A tyrosine on a loop of carbonic anhydrase from Nannocystis sits in the middle of this binding site, and several strands of an 89-residue minibinder gather around it. Every structure here is computed, and every gain, loss or unchanged result is likewise an estimate rather than a measurement.

Target sequence: MPAPLVTPQRTQQSPIKLNTLKSYYAPELRPLEFQYTKVAGTLVGEELVLDRAGPVSQVVFDGMKCPLRKLHFHAPGEHRIDGMIAELELHLVHEILEYPDAYPSAYLFVGVMLAPTTDKTAPVHALAPWLRGHFDGRAVTRAARDARQDYEIDPSIYLPEDRAYFRYEGSMTTGDTEEIVTWTVLRDPKAVEGPGPLQLDPKTSRLVQPLMRRYVLRNFALIA

Starting binder: MDVLAQQSFVSTNADGETHRFVLVPTESTDPDGRPLYRVYIYDADDDDDDEPGPPYEAQVSPRRPDGTVEITIRIGLTTITIPAVPRER

Co-folded model of the target and the binder:
């Protein structure tokens, strides 16, 4: 049953509860190299779909270049980390262009737990402009709803300083929930300055799914 | 796979959790002719009747004189190597 055998459907679903003490420390997990730059995209629903013709942000993992294709937010967060649910979770969706073998996953998702704050003295990064526009319901006209909305963003503003992460095999969290995602969930949250209460549709946040005895890896050691 | 014998191994991770690894031989080999295994991972307290986790592709090193092996497991884009001890059920 070597590499091409696909796990039966619905046993590798996301999001999940991540438990540091039950994850496996794998020193083989190399740091992700974030080669992020300012990118442009079009808002489609609640997802920013990045232009393929412009500058490209990417993650390099073991020499594989995984270009960032889209990003979106969920409020409340979807993954739980050691019992905590973030107010906002960002998914940075990268395409896996190269496989060493017949690998079923097509995407590398980087998940970031975000902590929005209105405290002007906090060290924060501004939310992406389209998230602010999304919450400003008055700015949406019929012409604006029908028109392409272009946004420019530097995705590096969302990355925590410590890039420690969990790694597991899972799924999309919306739509058909296809099991084609390698997840990298960053351990540390990132504080971001944002408007007041977020008004994303909470129905788009999926409840946690059974682990089904998947092996969750981490790239950080516990401090004894 | 009644022709090919299963092997069971135990490993304790750095956090003190013990996992049981059940390796099921396949008919496949790597390019060097070494057997490839399907590995199923259980919690230490699971019995043989429990549903396993998803299968992973694995190889196992020759057994050392002290009875230990190294299990190389591919999990998605990552390959890990786990020291383990054979276990009879």
């Amino acid at each position: 049953m070597p590499a091409p055998l696909v796990t039966p459907q619905r046993t590798q679903q996301s999001p999940i509860k991540l438990n540091t003490l039950k994850s496996y420390y794998a020193p083989e997990l190399r740091p992700l190299e974030f080669q992020y730059t300012k990118v442009a995209g079009t808002l489609v629903g609640e997802e920013l779909v990045l232009d393929r013709a412009g500058p490209v942000s990417q993650v390099v993992f073991d020499g594989m270049k995984c270009p960032l294709r889209k990003l979106h937010f969920h409020a409340p967060g979807e993954h739980r980390i050691d019992g905590m649910i973030a107010e906002l979770e960002l998914h940075l969706v990268h395409e896996i262009l190269e496989y060493p073998d017949a690998y079923p996953s097509a995407y590398l998702f980087v998940g970031v737990m975000l902590a929005p704050t209105t405290d002007k003295t906090a060290p924060v990064h501004a939310l992406a402009p389209w998230l602010r526009g999304h919450f400003d319901g008055r700015a949406v006209t019929r012409a604006a709803r029908d028109a392409r909305q272009d946004y420019e963003i530097d995705p590096s503003i969302y990355l925590p300083e410590d890039r420690a992460y969990f790694r597991y095999e899972g799924s999309m969290t919306t739509g058909d929930t296809e099991e084609i995602v390698t997840w990298t969930v960053l351990r540390d949250p990132k504080a971001v300055e944002g408007p007041g209460p977020l008004q994303l549709d909470p129905k788009t946040s999926r409840l946690v799914q059974p682990l089904m005895r998947r092996y969750v890896l981490r790239n950080f050691a516990l401090i004894a | 796979m009644d022709v090919l014998a299963q092997q069971s191994f135990v490993s304790t991770n750095a956090d003190g959790e013990t996992h049981r690894f059940v390796l099921v031989p396949t008919e496949s080999t790597d390019p060097d002719g070494r057997p490839l295994y399907r590995v199923y991972i259980y919690d230490a307290d699971d019995d043989d009747d429990d549903e396993p986790g998803p299968p992973y592709e694995a190889q196992v090193s020759p057994r050392r004189p002290d009875g230990t092996v190294e299990i190389t497991i591919r999990i998605g884009l990552t390959t890990i190597t786990i020291p383990a001890v054979p276990r009879e059920r």

That tyrosine is target Y215, which starts out surrounded by binder H19, I41, Y56, I75 and I80. Binder L77 rests on a hydrophobic patch made of target F61, M64, I96 and Y103, while acidic binder loops pair with target R213 and R218. Each candidate is built from the best design so far, the parent, and compared with it.

Incorporating R38M in strand 3 and the loop substitution G76R is predicted to reduce affinity sharply. Both original residues only graze the target, and the candidate has no reliable pose to inspect. Arginine may be too bulky for the glycine's place near target Y103 and E169, but the contacts cannot settle this.

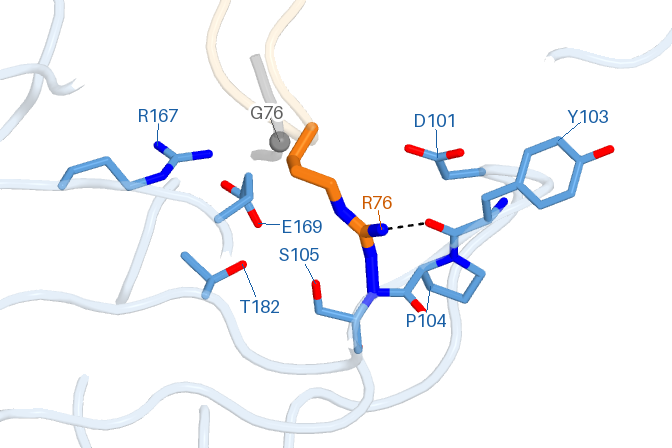
G76R near target Y103, R167 and E169, with the old side chain gray, the new one orange and target residues blue. Dashes in these pictures mark polar contacts in a single prediction; the text counts only contacts that most of the models share.

Predicted binding after the loop substitutions D15L and L77F is on par with that of the parent, which stays. Position 15 trades its salt bridge with target R218 for packing against target L21, while F77 keeps the hydrophobic patch and also reaches target S105 and T182. A loss and a gain may be cancelling.

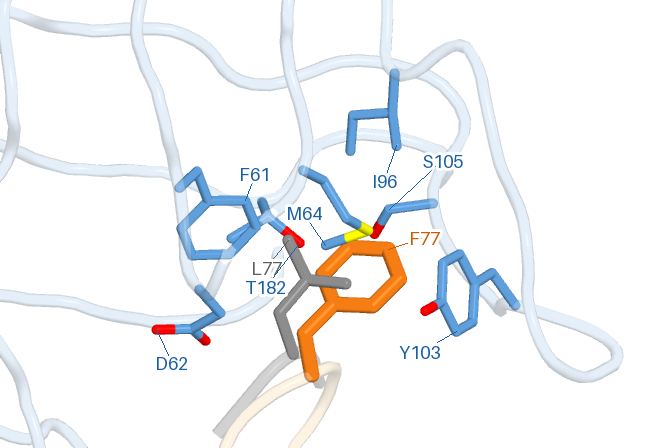
L77F among target F61, M64, I96, Y103, S105 and T182.

E17M in strand 2 and E51R in a loop are expected to improve binding, and both carry forward. The contacts do not explain why: position 17 still only brushes target L21 and K22, and position 51 keeps its backbone hydrogen bond to target R213.

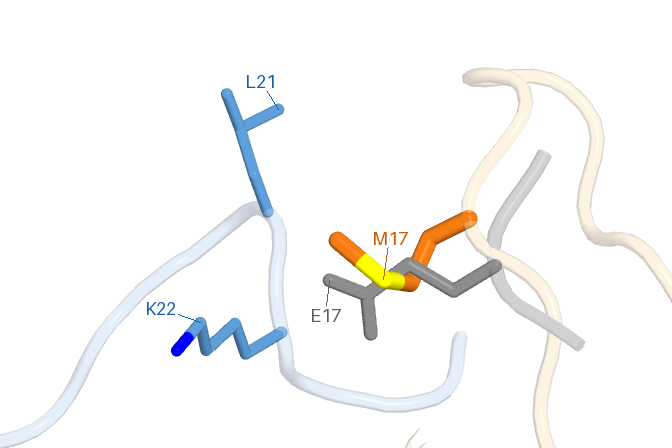
E17M beside target L21 and K22.

The candidate with F21L in strand 2 and I82R in strand 6 looks like a step backward in the prediction. Position 21 has little contact to lose. R82 gains a salt bridge with target E28 and a hydrogen bond to the target Y25 backbone, but binder positions 80 and 82 both leave target Y24. The new polar contacts may not repay the lost packing.

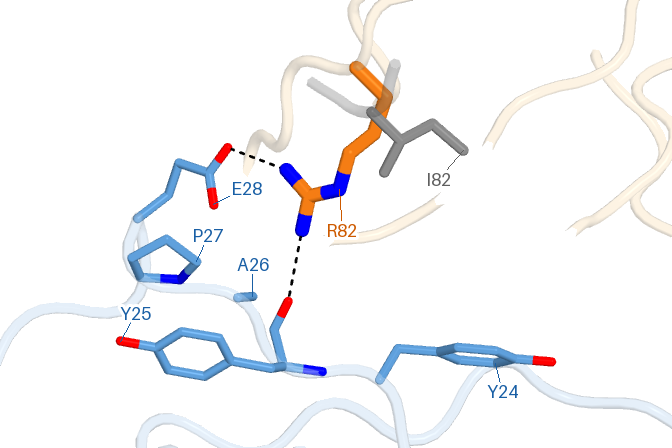
I82R beside target Y24, Y25 and E28.

With D15N and the strand 4 substitution Y56W, modelled binding deteriorates greatly. N15 loses the salt bridge to target R218, and W56 lies against target E169, giving up the packing and hydrogen bond that Y56 makes with target Y215. Since the D15L candidate loses the same bridge without a net penalty, suspicion falls on the tryptophan.

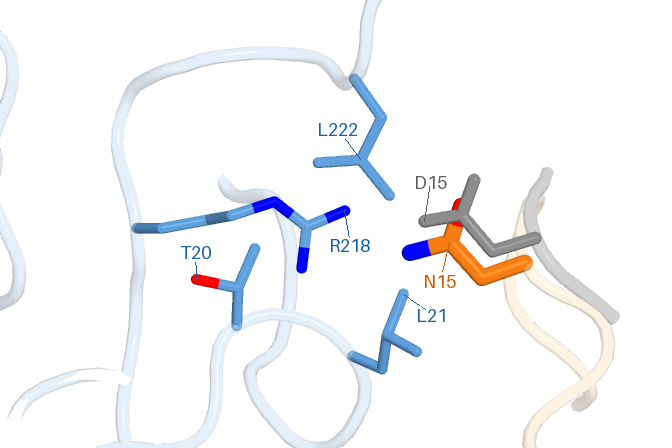
D15N near target L21, R218 and L222.

Incorporating T78M and I82E, both in strand 6, is predicted to leave affinity about the same, so neither is kept. M78 still lies against target L29 and L217 but lacks threonine's hydrogen bond to target R167. As the binder shifts, position 82 leaves target Y24 and hydrogen bonds to target Y215, perhaps in compensation.

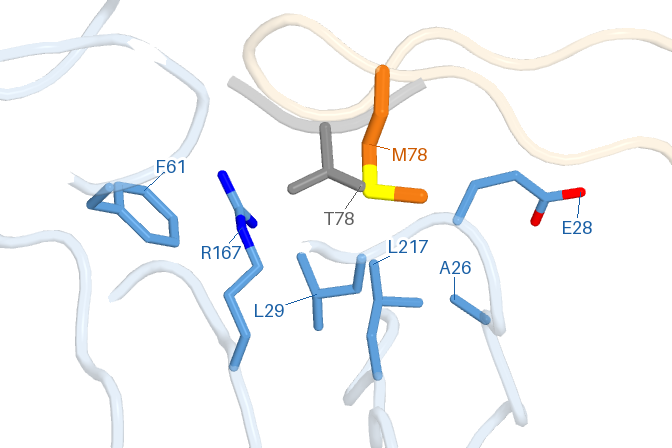
T78M among target E28, L29, R167 and L217.

Computed binding after D15E and L77Y is better than that of the parent, and this candidate takes its place. The longer E15 retains the salt bridge with target R218 and adds packing against target L21. Y77 covers the hydrophobic patch, reaches target Y99 and hydrogen bonds to the target S105 backbone. A ring tipped with a hydroxyl plausibly suits a greasy patch with a polar edge, although either substitution could supply the gain.

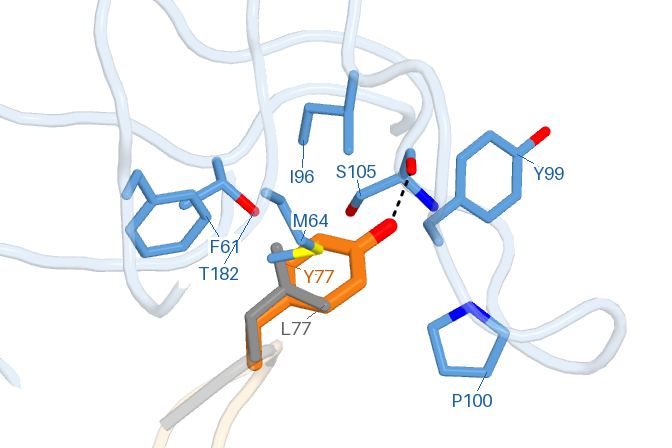
L77Y among target F61, M64, I96, Y99 and S105.

E15R and the strand 6 substitution I80E are expected to weaken binding severely. No dependable pose emerges, so we reason from the parent. R15 would face the like charge of target R218, and E80 would put an acid where isoleucine nestles among target Y24, E28, Y215 and L217. Either could be costly.

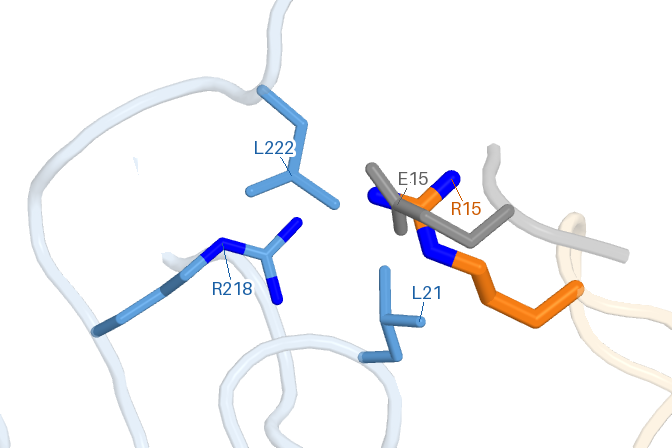
E15R near target L21, R218 and L222.

The loop substitutions Y42F and Y77G together look like a setback for predicted binding. F42 lies against target R213 just as tyrosine does. Glycine, however, has no side chain to cover the hydrophobic patch or reach target S105, which makes it the likelier cause.

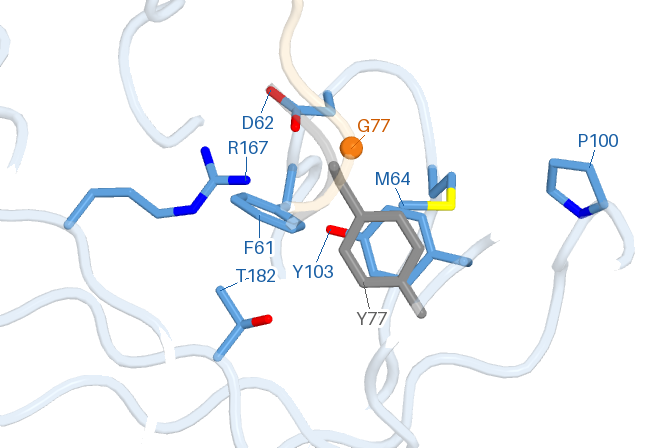
Y77G near target F61, M64, Y103 and R167.

After I75T in strand 5 and Y77K, modelled binding deteriorates sharply. The binder shifts, and position 75 exchanges packing against target Y215 for hydrogen bonds to target R167. K77 finds a salt bridge with target E98 but abandons most of the patch. Here too, polar contacts seem a poor replacement for buried hydrophobic surface.

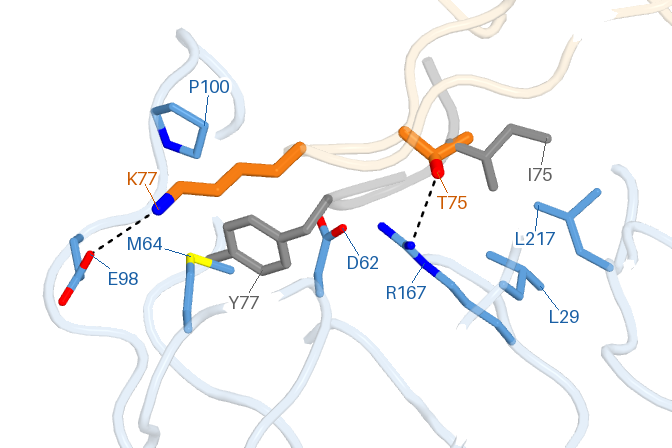
Y77K and I75T near target D62, M64, E98 and R167, with the old binder overlaid on the new pose.

Incorporating Y56F and Y77F is predicted to reduce affinity greatly. Both rings stay in contact, F56 with target Y215 and F77 with much of the patch, but the hydrogen bonds to the target backbone at Y215 and S105 vanish. Because only hydroxyls are removed, at least one of them appears important, though we cannot say which.

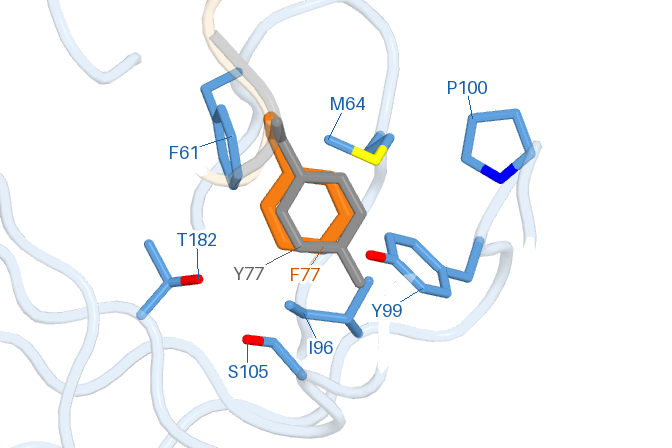
Y77F among target F61, M64, I96, Y99 and S105.

Predicted binding after M17D and Y42L is better than that of the parent, and both are kept. Where methionine leans on target K22, D17 forms a salt bridge with target R218, meets target Y24 and hydrogen bonds to the target Y25 backbone. Binder S11 and N13 gain hydrogen bonds to the same tyrosine pair. L42 replaces ring packing against target R213 with a hydrogen bond from its own backbone. The richer polar network is a plausible cause, but neither substitution is tested alone.

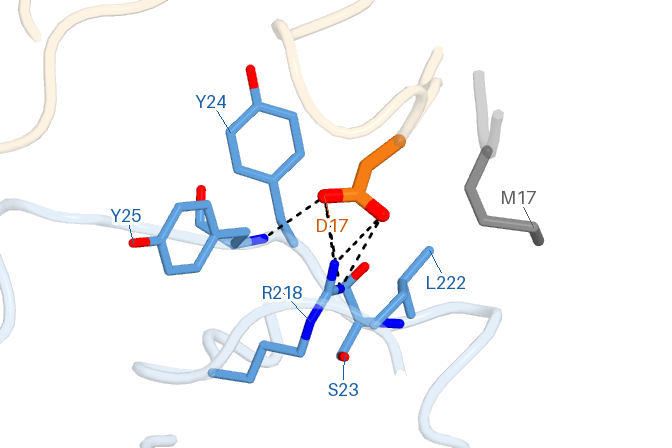
M17D near target Y24, Y25 and R218, with the old binder overlaid on the new pose.

The loop substitutions G53Y and Y77N are expected to weaken binding greatly. Y53 gains packing against target R213, but the small, polar N77 holds on to only target M64 and loses the bond to target S105. This fits the idea that the patch needs a substantial hydrophobic partner.

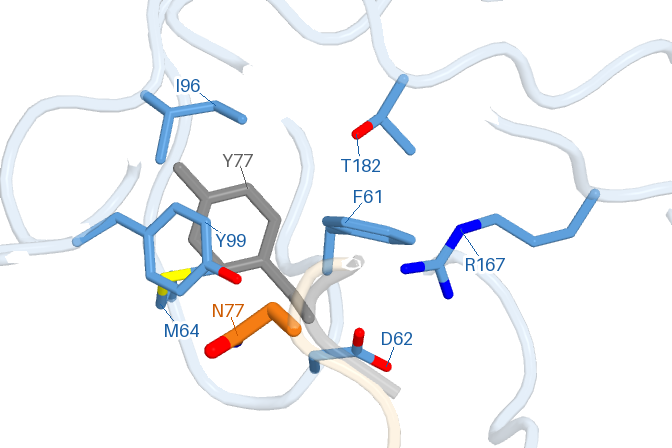
Y77N near target F61, M64, I96 and Y99.

The E15K and R51P candidate looks like a large step backward in the prediction. K15 still rests against target Y25 and A221, but loses a hydrogen bond to the target L222 backbone and brings positive charge near target R218. Proline, which stiffens a loop and has no backbone NH, loses the bond from position 51 to target R213. Both could contribute.

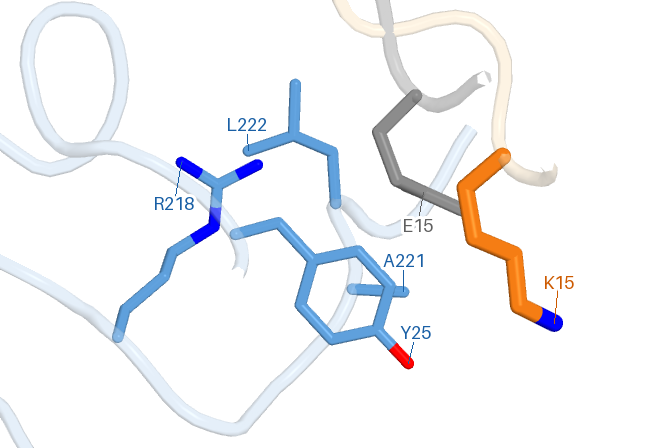
E15K near target Y25, R218, A221 and L222.

With T12S in strand 1 and I41V in strand 3, modelled binding remains comparable, and the parent stays. Position 12 is at the margin of the interface, and the shorter V41 still reaches target R213 and Y215. These conservative changes seem tolerable even though binder H19 loses its hydrogen bond to target Y215.

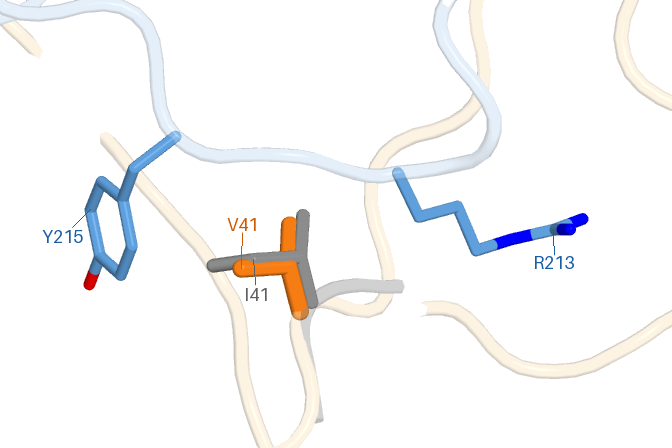
I41V beside target R213 and Y215.

Incorporating the loop substitutions L4Q and D48Y is predicted to reduce affinity steeply. Position 4 makes no lasting target contact in either form. D48 hydrogen bonds to the target backbone along L211, M212 and R213, whereas Y48 engages only target R213. A compact carboxylate probably fits this stretch of backbone in a way that a bulky ring cannot.

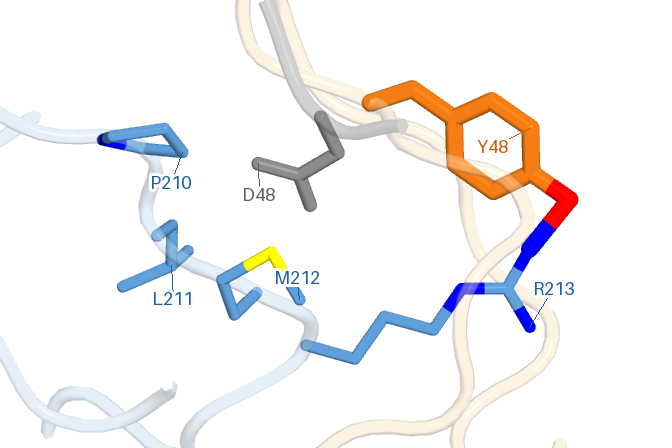
D48Y beside target P210, L211, M212 and R213.

Computed binding after N13Y in strand 1 and I41D is far worse than that of the parent. Y13 stays against target Y24 but loses asparagine's bond to the target Y25 backbone. D41 hydrogen bonds to target Y24, yet puts a charge against target Y215 where isoleucine and valine are both accepted. The binder shifts and its S11 and D17 lose their hold on the target Y24 and Y25 pair, suggesting that the disruption spreads.

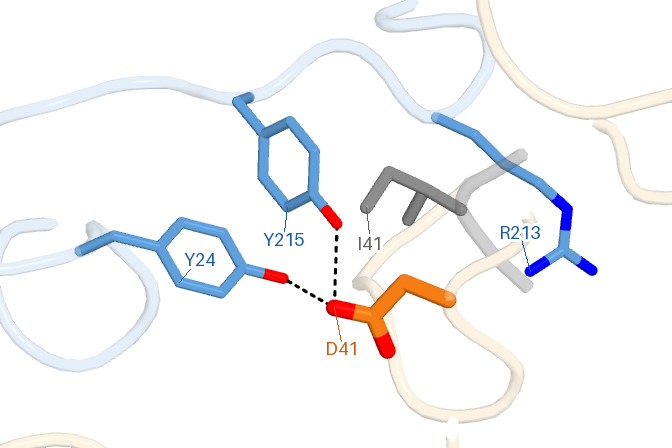
I41D near target Y24, R213 and Y215.

The best design overall is the M17D and Y42L candidate. Relative to the start it carries D15E, E17D, Y42L, E51R and L77Y, and it is predicted to bind far better, with a confidently modelled interface.

Final binder: MDVLAQQSFVSTNAEGDTHRFVLVPTESTDPDGRPLYRVYILDADDDDDDRPGPPYEAQVSPRRPDGTVEITIRIGYTTITIPAVPRER

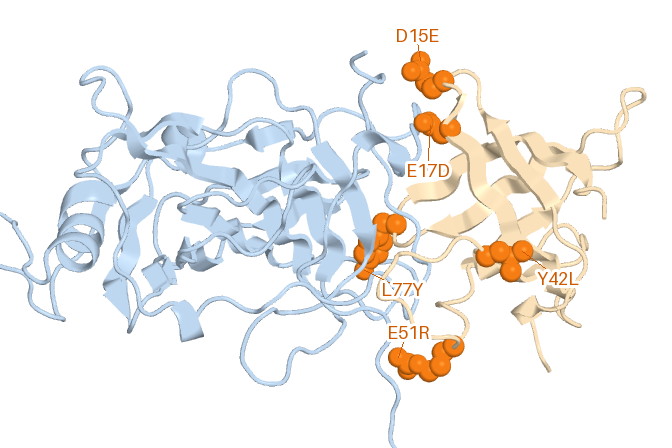
The final complex, with the target pale blue, the binder pale orange and side chains that differ from the start as orange spheres.

The predictions favor a binder that surrounds target Y215 with H19, a tyrosine at 56 and aliphatic side chains at 41 and 75. They favor another tyrosine at 77, its ring on target F61, M64, I96, Y99 and Y103 and its hydroxyl on the target S105 backbone. Isoleucine suits binder position 80, against target Y24 and L217.

Around this core, they favor asparagine at 13 and acids at 15 and 17, facing target Y24, Y25 and R218, along with an aspartate at 48 and backbone hydrogen bonds from 42 and 51 to hold the target loop around R213. They disfavor small or strongly polar residues at 77, stripping the hydroxyls from 56 and 77 together, acids at 41 or 80, positive charge at 15, arginine at 76 or 82, a ring at 48 and proline at 51. Because the substitutions come in pairs, each of these preferences remains an inference.